# Mutating a helical minibinder against a phage minor tail protein

The starting design was an 80-residue helical minibinder modelled against a minor tail protein from an unclassified Caudoviricetes phage. The target sequence may represent one domain of that protein.

Target: MSKREQVLNALFARLSALSDVEVKRNAVLPVKIPDKGLIVLRDGNVGEPDVLLSPACYVFHHKAEIEVLIQQEDNADNDAKLDRVLEAIGRIISVDVTLSGLIDYMRAEPPEFIEQPVDGGLTIKGAVVPIVLEYTTTNALL

Starting design: GRIERKVRAFLAEVQRTLAEEEQAPDRSTKAAMAFILFLRILIRILENLLREGTATQASLDQLQASFARNRGKLERARAQ

Predicted structure:
């Protein structure tokens, strides 16, 4: 298993510990957004590594993406639930920025919000949170 | 019917746009990530309309307007 995959799996495992929201990885959005909300972790962009020499080290600043989707009875409920989910994600990241020493560090960037009304249905409120994962390998595929 | 064909055509356009944006050089900016999430949501809504057979011209017009607004937002962010 590549370092990249170990890192994404570890982050996914941490997010999956949240009980008050459904968590998926790289999933196509479901027909119905779960009543408690949905987090989708996406692999995102590995990026071009910084290459150090003697010996060769490939330092990645991999931008994974956390997508959060909420669809509640009204907009105030949407806003409040989205905020609670974002706070929960923030606490997960702050508890251990090294993923038990698997990476050098991770940090969340501020969220970007979206909102989409649904004709005859409930508005979907979402956010995307870039997560910068810094880790080092000896080879770009390892 | 006629409306279902229009929805399928628009769905195909949105899917093509998503594929293009996932390969864009600025893919990792927050504006691009947000637009990509919007496109995923839009695809889901369109797929649901087709499955339920509940699409109307008014709902399609509103979704097309939403798509144009969100694309414009991304393009303005790119110009900065």
């Amino acid at each position: 298993m590549s370092k990249r995959e170990q890192v994404l799996n570890a982050l996914f495992a941490r997010l999956s510990a949240l009980s008050d929201v459904e968590v998926k990885r790289n999933a196509v959005l479901p027909v119905k957004i779960p009543d408690k909300g949905l987090i989708v972790l996406r692999d995102g962009n590995v990026g071009e590594p910084d290459v150090l020499l003697s010996p060769a080290c490939y330092v990645f600043h991999h931008k994974a993406e956390i997508e959060v989707l909420i669809q509640q009875e009204d907009n105030a409920d949407n806003d409040a639930k989205l905020d609670r989910v974002l706070e929960a994600i923030g606490r997960i990241i702050s508890v251990d920025v090294t993923l038990s020493g698997l990476i050098d560090y991770m940090r969340a960037e501020p969220p970007e919000f979206i909102e989409q009304p649904v004709d005859g249905g409930l508005t979907i409120k979402g956010a995307v949170v870039p997560i910068v994962l810094e880790y080092t390998t000896t080879n770009a595929l390892l | 019917g006629r409306i279902e064909r229009k929805v399928r055509a628009f769905l195909a356009e949105v899917q093509r746009t998503l594929a293009e944006e996932e390969q864009a050089p600025d893919r990792s900016t927050k504006a691009a990530m947000a637009f990509i999430l919007f496109l995923r949501i839009l695809i889901r809504i369109l797929e649901n309309l087709l499955r339920e057979g509940t699409a109307t011209q008014a709902s399609l017009d509103q979704l097309q307007a939403s798509f144009a607004r969100n694309r414009g937002k991304l393009e303005r962010a790119r110009a900065q």

All structures and changes in binding described here were predicted by computer, not measured in the lab.

The binder laid helix 2 across the target's strands. Its M33, L37 and I41 covered a surface that included target V128, P130, L69, I114 and I124, while its R40 paired with target E67. Farther along, binder R44 and N48 hydrogen-bonded to the backbone of the target loop running from L29 to I33. Ahead of the helix, binder R27 and S28 engaged target E65, N45 and K63, and from helix 3, S66 reached target Q116.

Every mutation was made in the binder, and each design was built from and compared with the best design so far.

## K30N

K30N left predicted binding about the same. Near the start of helix 2, the lysine had hydrogen-bonded to the backbone of target P110 and rested against P130. The shorter asparagine gave up both contacts and lay against target E112 instead, suggesting that the lysine's interactions were replaceable. The starting design was retained.

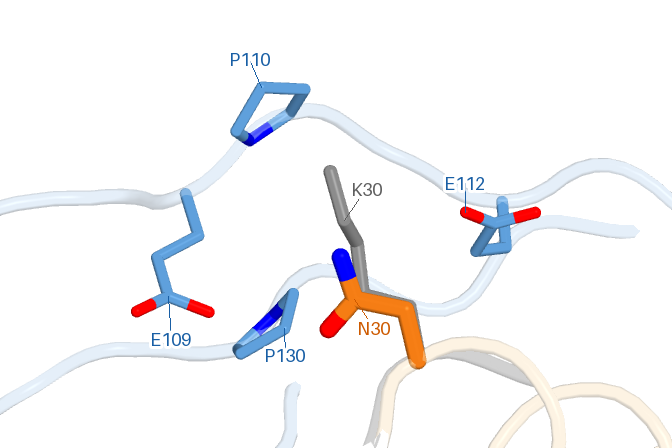
K30N beside target E109, P110, E112 and P130, with the old side chain gray, the new one orange and target residues blue. These views use one predicted model apiece and draw its polar contacts as dashes; the discussion ignores those that don't recur across predictions.

## S59P

The calculation was indifferent to S59P, which was not kept. In helix 3, serine and proline alike only grazed target D119. Proline can disrupt a helix because it lacks a backbone amide hydrogen, but no net cost appeared here.

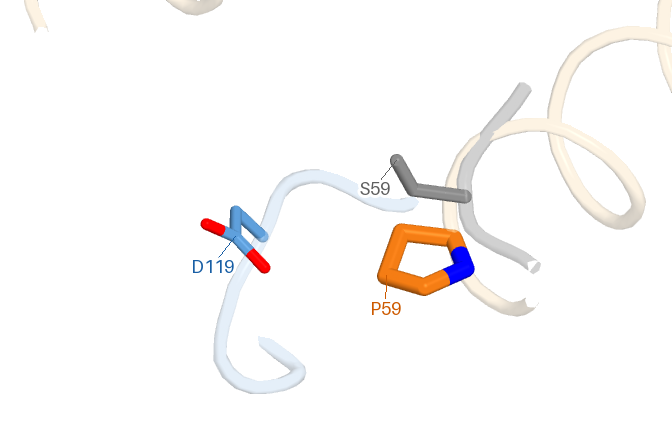
S59P near target D119.

## R44Y/L46A

R44Y/L46A was strongly disfavored by the calculation and discarded. The arginine had lain along the target loop, hydrogen-bonding to the backbone of P30 and V31, whereas L46, also in helix 2, had no consistent target contact. The variant could not be placed reliably, so its contacts were unknown. Either the lost arginine bonds or weakened packing within the binder might have been responsible.

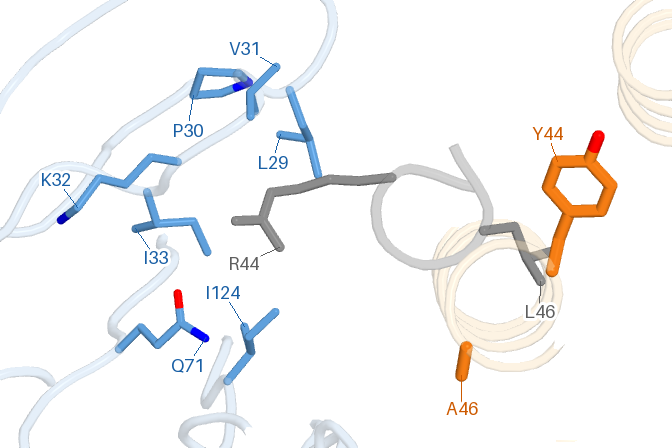
R44Y/L46A laid onto the earlier design's pose, near target L29 to I33, Q71 and I124.

## I41F

I41F was predicted to bind more weakly and was dropped. From the middle of helix 2, isoleucine had fitted against target L69, I114, Q116 and I124. Phenylalanine kept only I124 of these and turned toward L29 and I33. Although both side chains are hydrophobic, the flat ring apparently suited the strand surface less well than the branched one.

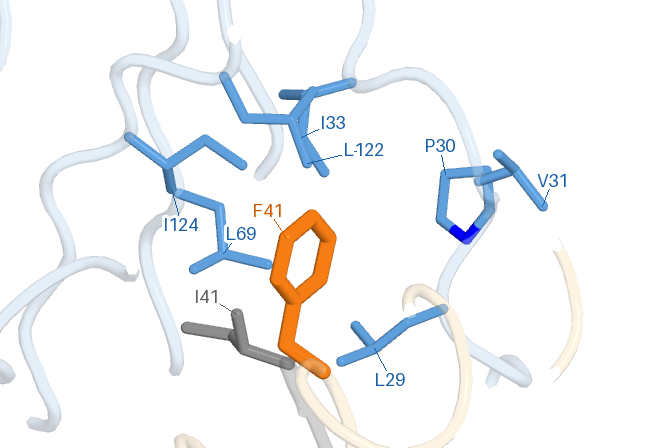
I41F among target L29, I33, L69 and I124.

## S66R

S66R was inferior by the score and was set aside. Arginine preserved the serine's hydrogen bond from helix 3 to target Q116, added one to the E115 backbone, and lay against Q116 and P117. These extra contacts did not explain the decline, though confining a long, flexible side chain may have carried a cost.

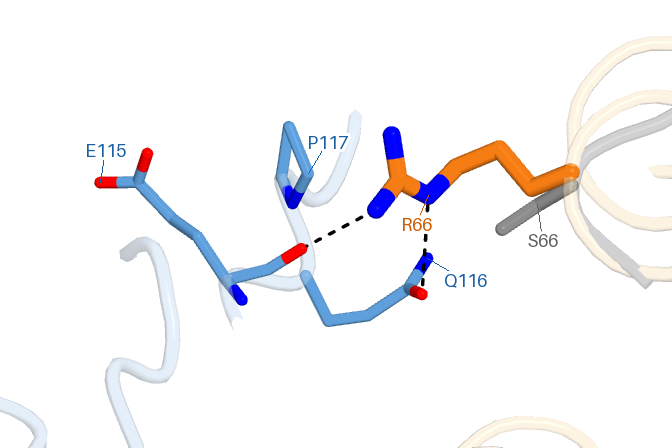
S66R beside target E115, Q116 and P117.

## L37Y/R44L

L37Y/R44L was predicted to destabilize the complex greatly, so neither mutation was kept. Tyrosine retained the leucine's contacts with target E67, L69 and I114, extended to G126, A127 and V128, and hydrogen-bonded to the V68 and A127 backbones. Leucine at 44 still touched the target loop but could not reproduce the arginine's hydrogen bonds. Crowding at 37 and lost polar contacts at 44 were both plausible causes.

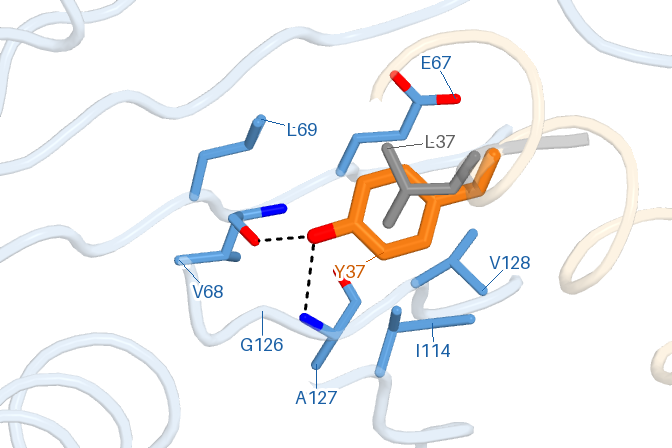
L37Y against target E67, V68, L69, I114 and G126 to V128.

## R44K/Q62M

R44K/Q62M made no appreciable difference to the score and was not adopted. Lysine contacted less of the target loop than arginine had, but it preserved the positive charge and hydrogen-bonded to the L29 backbone. In helix 3, methionine settled against target D119, which glutamine had only brushed. Another hydrogen-bond donor thus seemed acceptable at 44, unless the two changes offset each other.

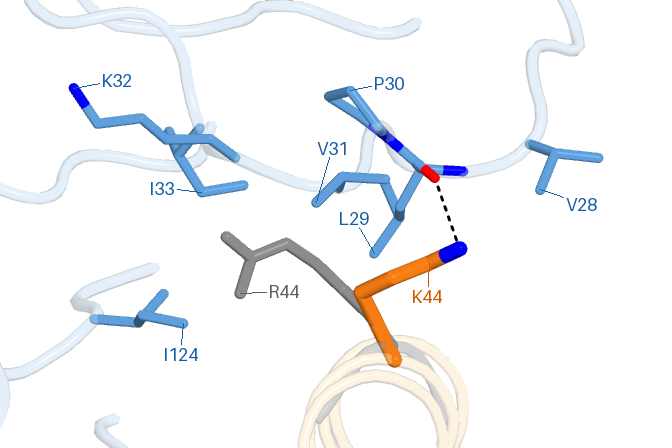
R44K along target V28 to I33, with I124 nearby.

## L37K

With L37K, binding was predicted to be far weaker, and the design was rejected. Leucine had sat at the center of the interface against target E67, L69 and I114, and the lysine variant had no dependable modelled position. Despite the nearby glutamate, burying a charge beside two hydrophobic side chains was probably too costly.

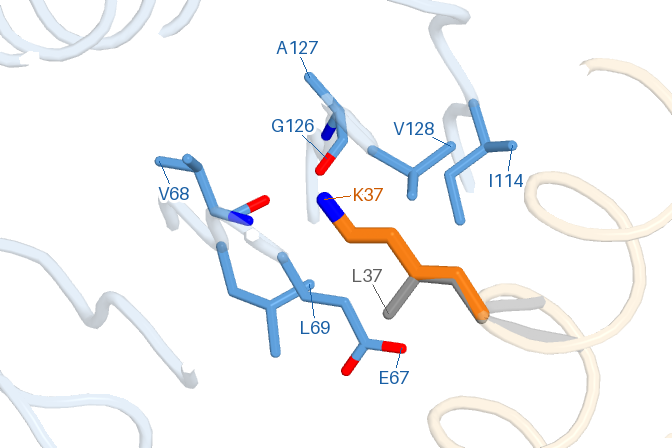
L37K laid onto the earlier design's pose, near target E67, L69 and I114.

## R40E/N48W

The calculation disfavored R40E/N48W, and the starting design stayed in place. Binder R40 had formed a salt bridge with target E67 while lying close to the like-charged R42. Glutamate reversed this arrangement, pairing with R42 but approaching E67. Tryptophan at 48 leaned on target V31 without the asparagine's backbone hydrogen bond. Since the charge reversal traded one attraction and one repulsion for another of each, the lost bond may have mattered, but neither mutation was tested alone.

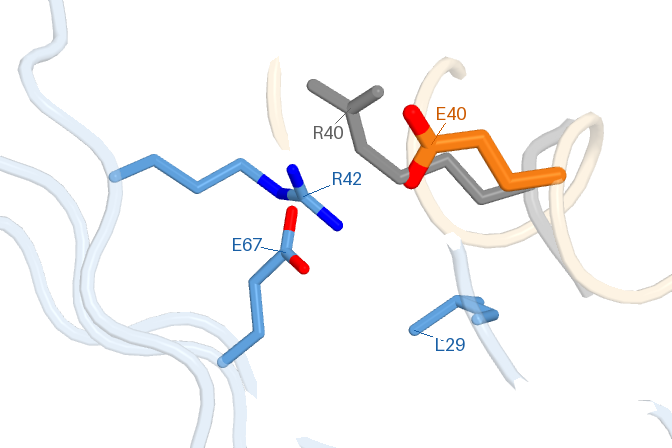
R40E near target L29, R42 and E67.

## I41G/N48Q

I41G/N48Q was far inferior by the score and went no further. Glycine removed the side chain that had covered target L69, I114, Q116 and I124, and it also tends to loosen helices. Glutamine, one carbon longer than asparagine, lost the bond to the target V31 backbone and only skimmed L122. Both losses could have contributed.

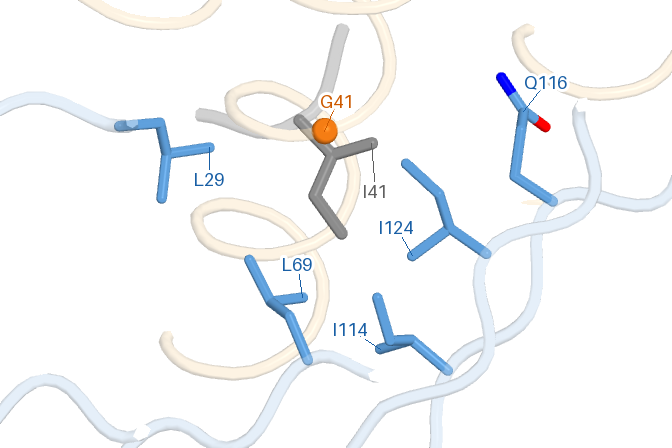
I41G near target L29, L69, I114, Q116 and I124.

## S66Q

Weaker binding was predicted for S66Q, which was not retained. Glutamine hydrogen-bonded to target Q116 just as serine had, so the contacts offered no clear explanation. Together with S66R, the result suggested that this helix 3 position preferred a small side chain.

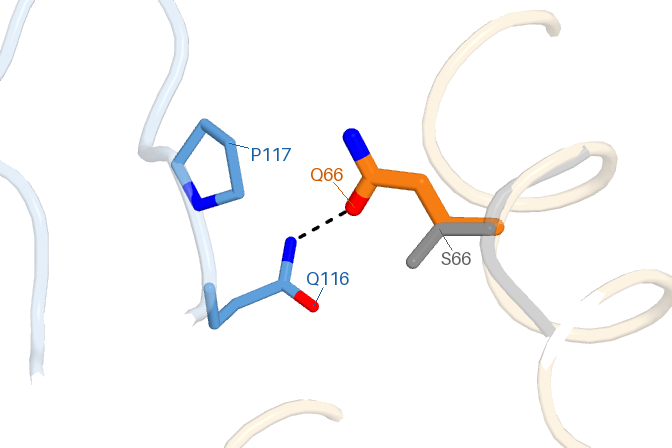
S66Q beside target Q116 and P117.

## I36R

I36R was predicted to bind more tightly and became the best design so far. The isoleucine in helix 2 had made no lasting target contact, whereas arginine reached target E65 and formed a salt bridge. Binder R27 gave up its own bridge to E65 and hydrogen-bonded to the target G44 backbone, while binder K30 gained contact with target E112. The benefit may have come from pairing E65 with a residue on the interface helix while freeing the loop arginine for another partner.

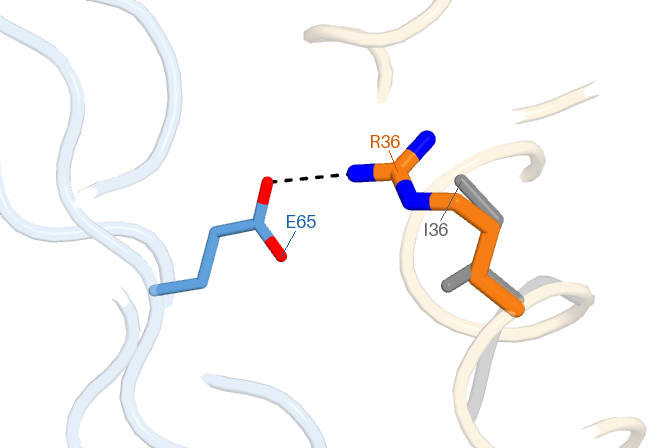
I36R beside target E65.

## R36I/S66N

R36I/S66N was strongly disfavored relative to the I36R design, which was kept. Restoring isoleucine removed the new salt bridge, and binder R27 returned to target E65. Asparagine at 66 maintained the hydrogen bond to target Q116. Undoing I36R probably accounted for part of the decline, and a further penalty from enlarging serine would have agreed with the other mutations at 66.

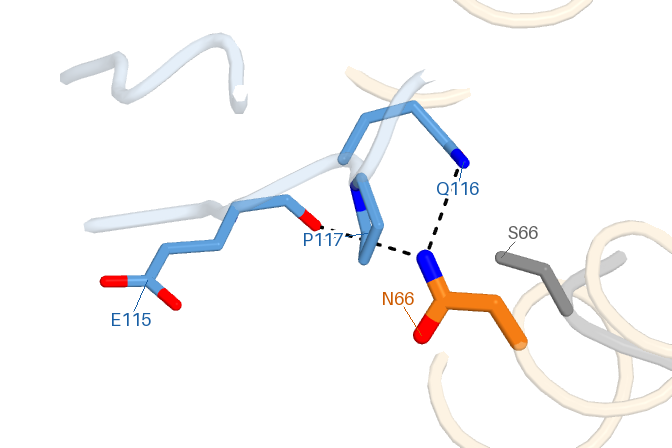
S66N beside target E115, Q116 and P117.

## R44Y/Q62N

Added to the I36R design, R44Y/Q62N was predicted to stabilize the complex, and both mutations were carried forward. In that parent, R44 had touched target V31 and hydrogen-bonded to the P30 backbone. Tyrosine nestled against target L29, V31, K32, I33 and I124, with hydrogen bonds to Q71 and the I33 backbone. Its ring and hydroxyl appeared well matched to a site offering both nonpolar surface and polar partners. Asparagine at 62 turned a glancing contact with target D119 into a hydrogen bond, so either mutation could have helped.

The same tyrosine had fared very poorly in R44Y/L46A. That earlier result might therefore have reflected L46A, or the absence of R36 or N62, rather than a general intolerance of tyrosine.

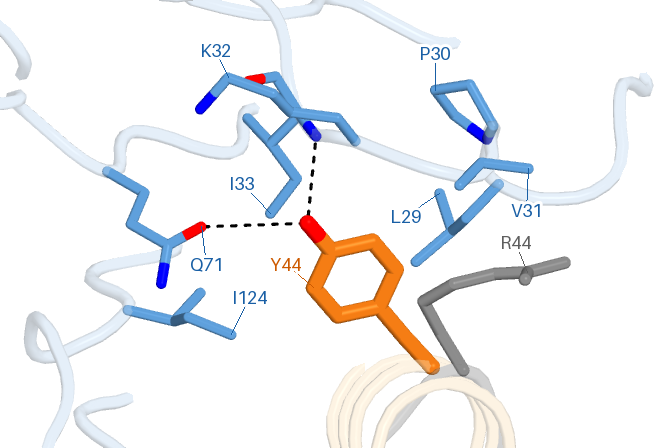
R44Y among target L29 to I33, Q71 and I124.

## E13I/F38L

E13I/F38L scored about level with the I36R/R44Y/Q62N design and was not taken up. Position 13, in helix 1, had no persistent target contact with either residue. In helix 2, leucine at 38 largely withdrew from target I114, but binder I41 regained that contact and binder L42 met target Q116. Neighboring residues may have compensated for the missing ring, although the salt bridge between binder K73 and target E112 also disappeared.

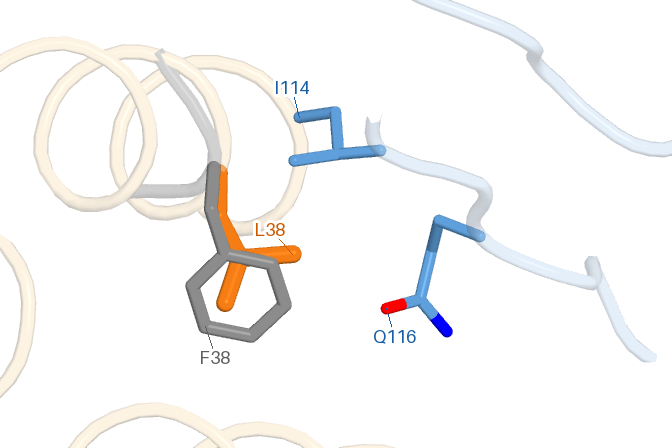
F38L near target I114 and Q116.

## N62S

Predicted binding was essentially unchanged by N62S, and asparagine was retained. Serine lost the hydrogen bond to target D119 and found no regular partner. That bond therefore seemed dispensable, which pointed indirectly to Y44 as the likelier source of the gain from R44Y/Q62N.

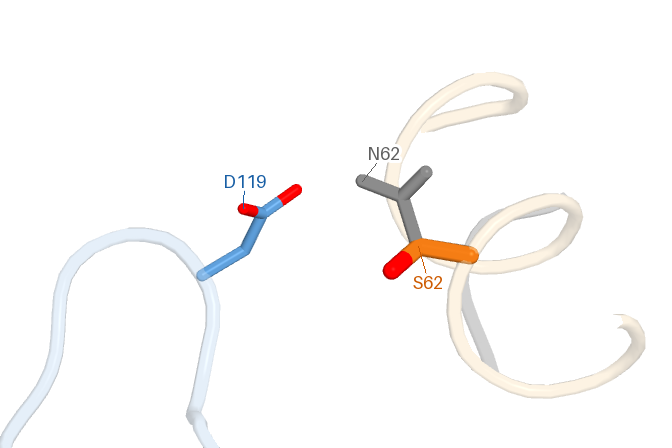
N62S near target D119.

## R51L

R51L was neither favored nor disfavored, and it was not kept. Toward the end of helix 2, arginine had rested against target V31, which leucine hardly reached. Neither this peripheral contact nor the positive charge appeared to contribute much.

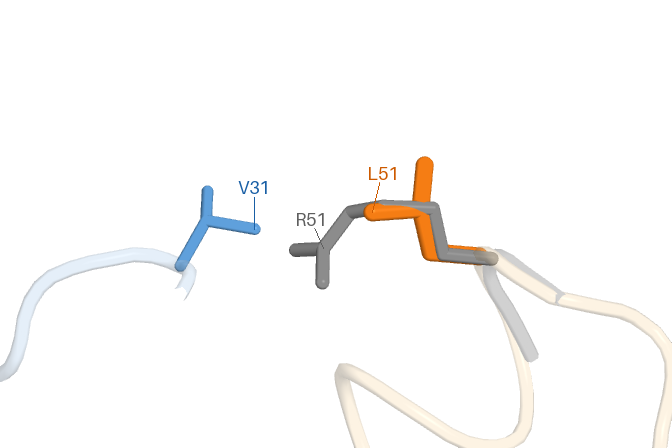
R51L near target V31.

## S28A/A58D

S28A/A58D was predicted to bind much more weakly and was abandoned. Binder S28, in the loop before helix 2, had hydrogen-bonded to target N45 and, through its backbone, to K63. Alanine removed the hydroxyl, while aspartate at 58 introduced a negative charge where helix 3 had lightly touched target D119. A lost anchor or charge repulsion could have been responsible, but the modelled arrangement was too uncertain to show either.

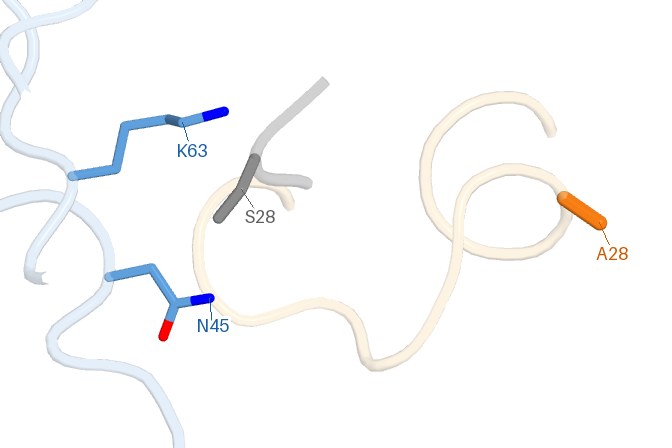
S28A laid onto the earlier design's pose, near target N45 and K63.

## N48Q/A58M

The calculation strongly disfavored N48Q/A58M, leaving the best design so far unchanged. Again, the binder could not be positioned with confidence. Glutamine may have been too long to preserve the asparagine's bond to the target V31 backbone, as in I41G/N48Q, or methionine may have crowded the region near target D119. Every design that changed 48 or 58 had declined, but each had also carried a second mutation.

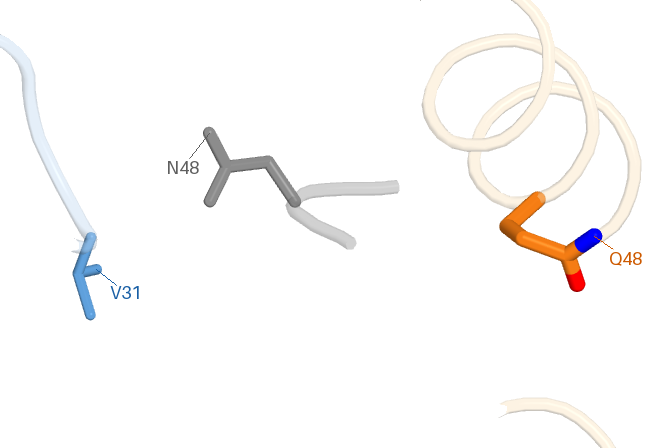
N48Q laid onto the earlier design's pose, near target V31.

## The final design and the target's preferences

The best design overall was I36R/R44Y/Q62N. It was far superior to the starting design by the score, and its interface was predicted with confidence.

Final design: GRIERKVRAFLAEVQRTLAEEEQAPDRSTKAAMAFRLFLRILIYILENLLREGTATQASLDNLQASFARNRGKLERARAQ

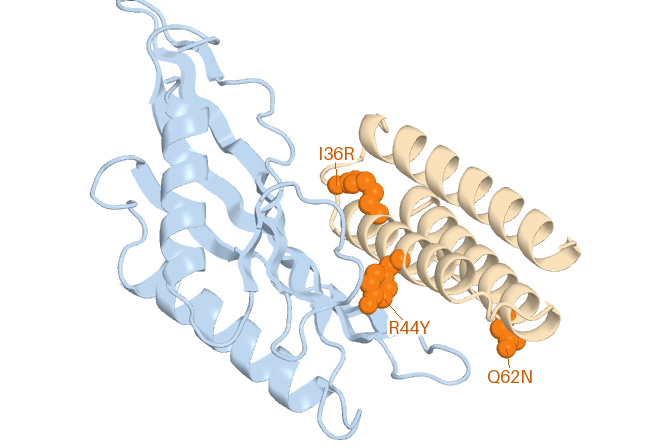
The whole final complex, with the target pale blue, the binder pale orange and the side chains that differ from the start shown as orange spheres.

The predictions favored a helix with a well-fitted hydrophobic center. Binder L37 and I41 covered target L69, I114 and I124, with the untested M33 extending that surface toward V128 and P130. Branched aliphatic side chains suited 37 and 41, whereas lysine at 37 and phenylalanine at 41 were each disfavored alone.

Beside this center, the calculation favored arginine at binder position 36 to pair with target E65, and the best design retained R40 opposite E67. At the target's L29 to I33 loop, it favored a residue at 44 that could both pack and hydrogen-bond, with tyrosine serving best in the company of R36, L46 and N62. Small polar residues were preferred at 66, where serine met target Q116, and more tentatively at 28 and 48, where serine and asparagine bonded to target N45 and the V31 backbone.

Binder positions 30, 38, 51, 59 and 62 tolerated the changes tried. The predictions argued against charging or reshaping the hydrophobic center, enlarging S66 and, on the evidence of paired mutations only, replacing L46 or A58. Added contacts alone were no assurance of tighter predicted binding.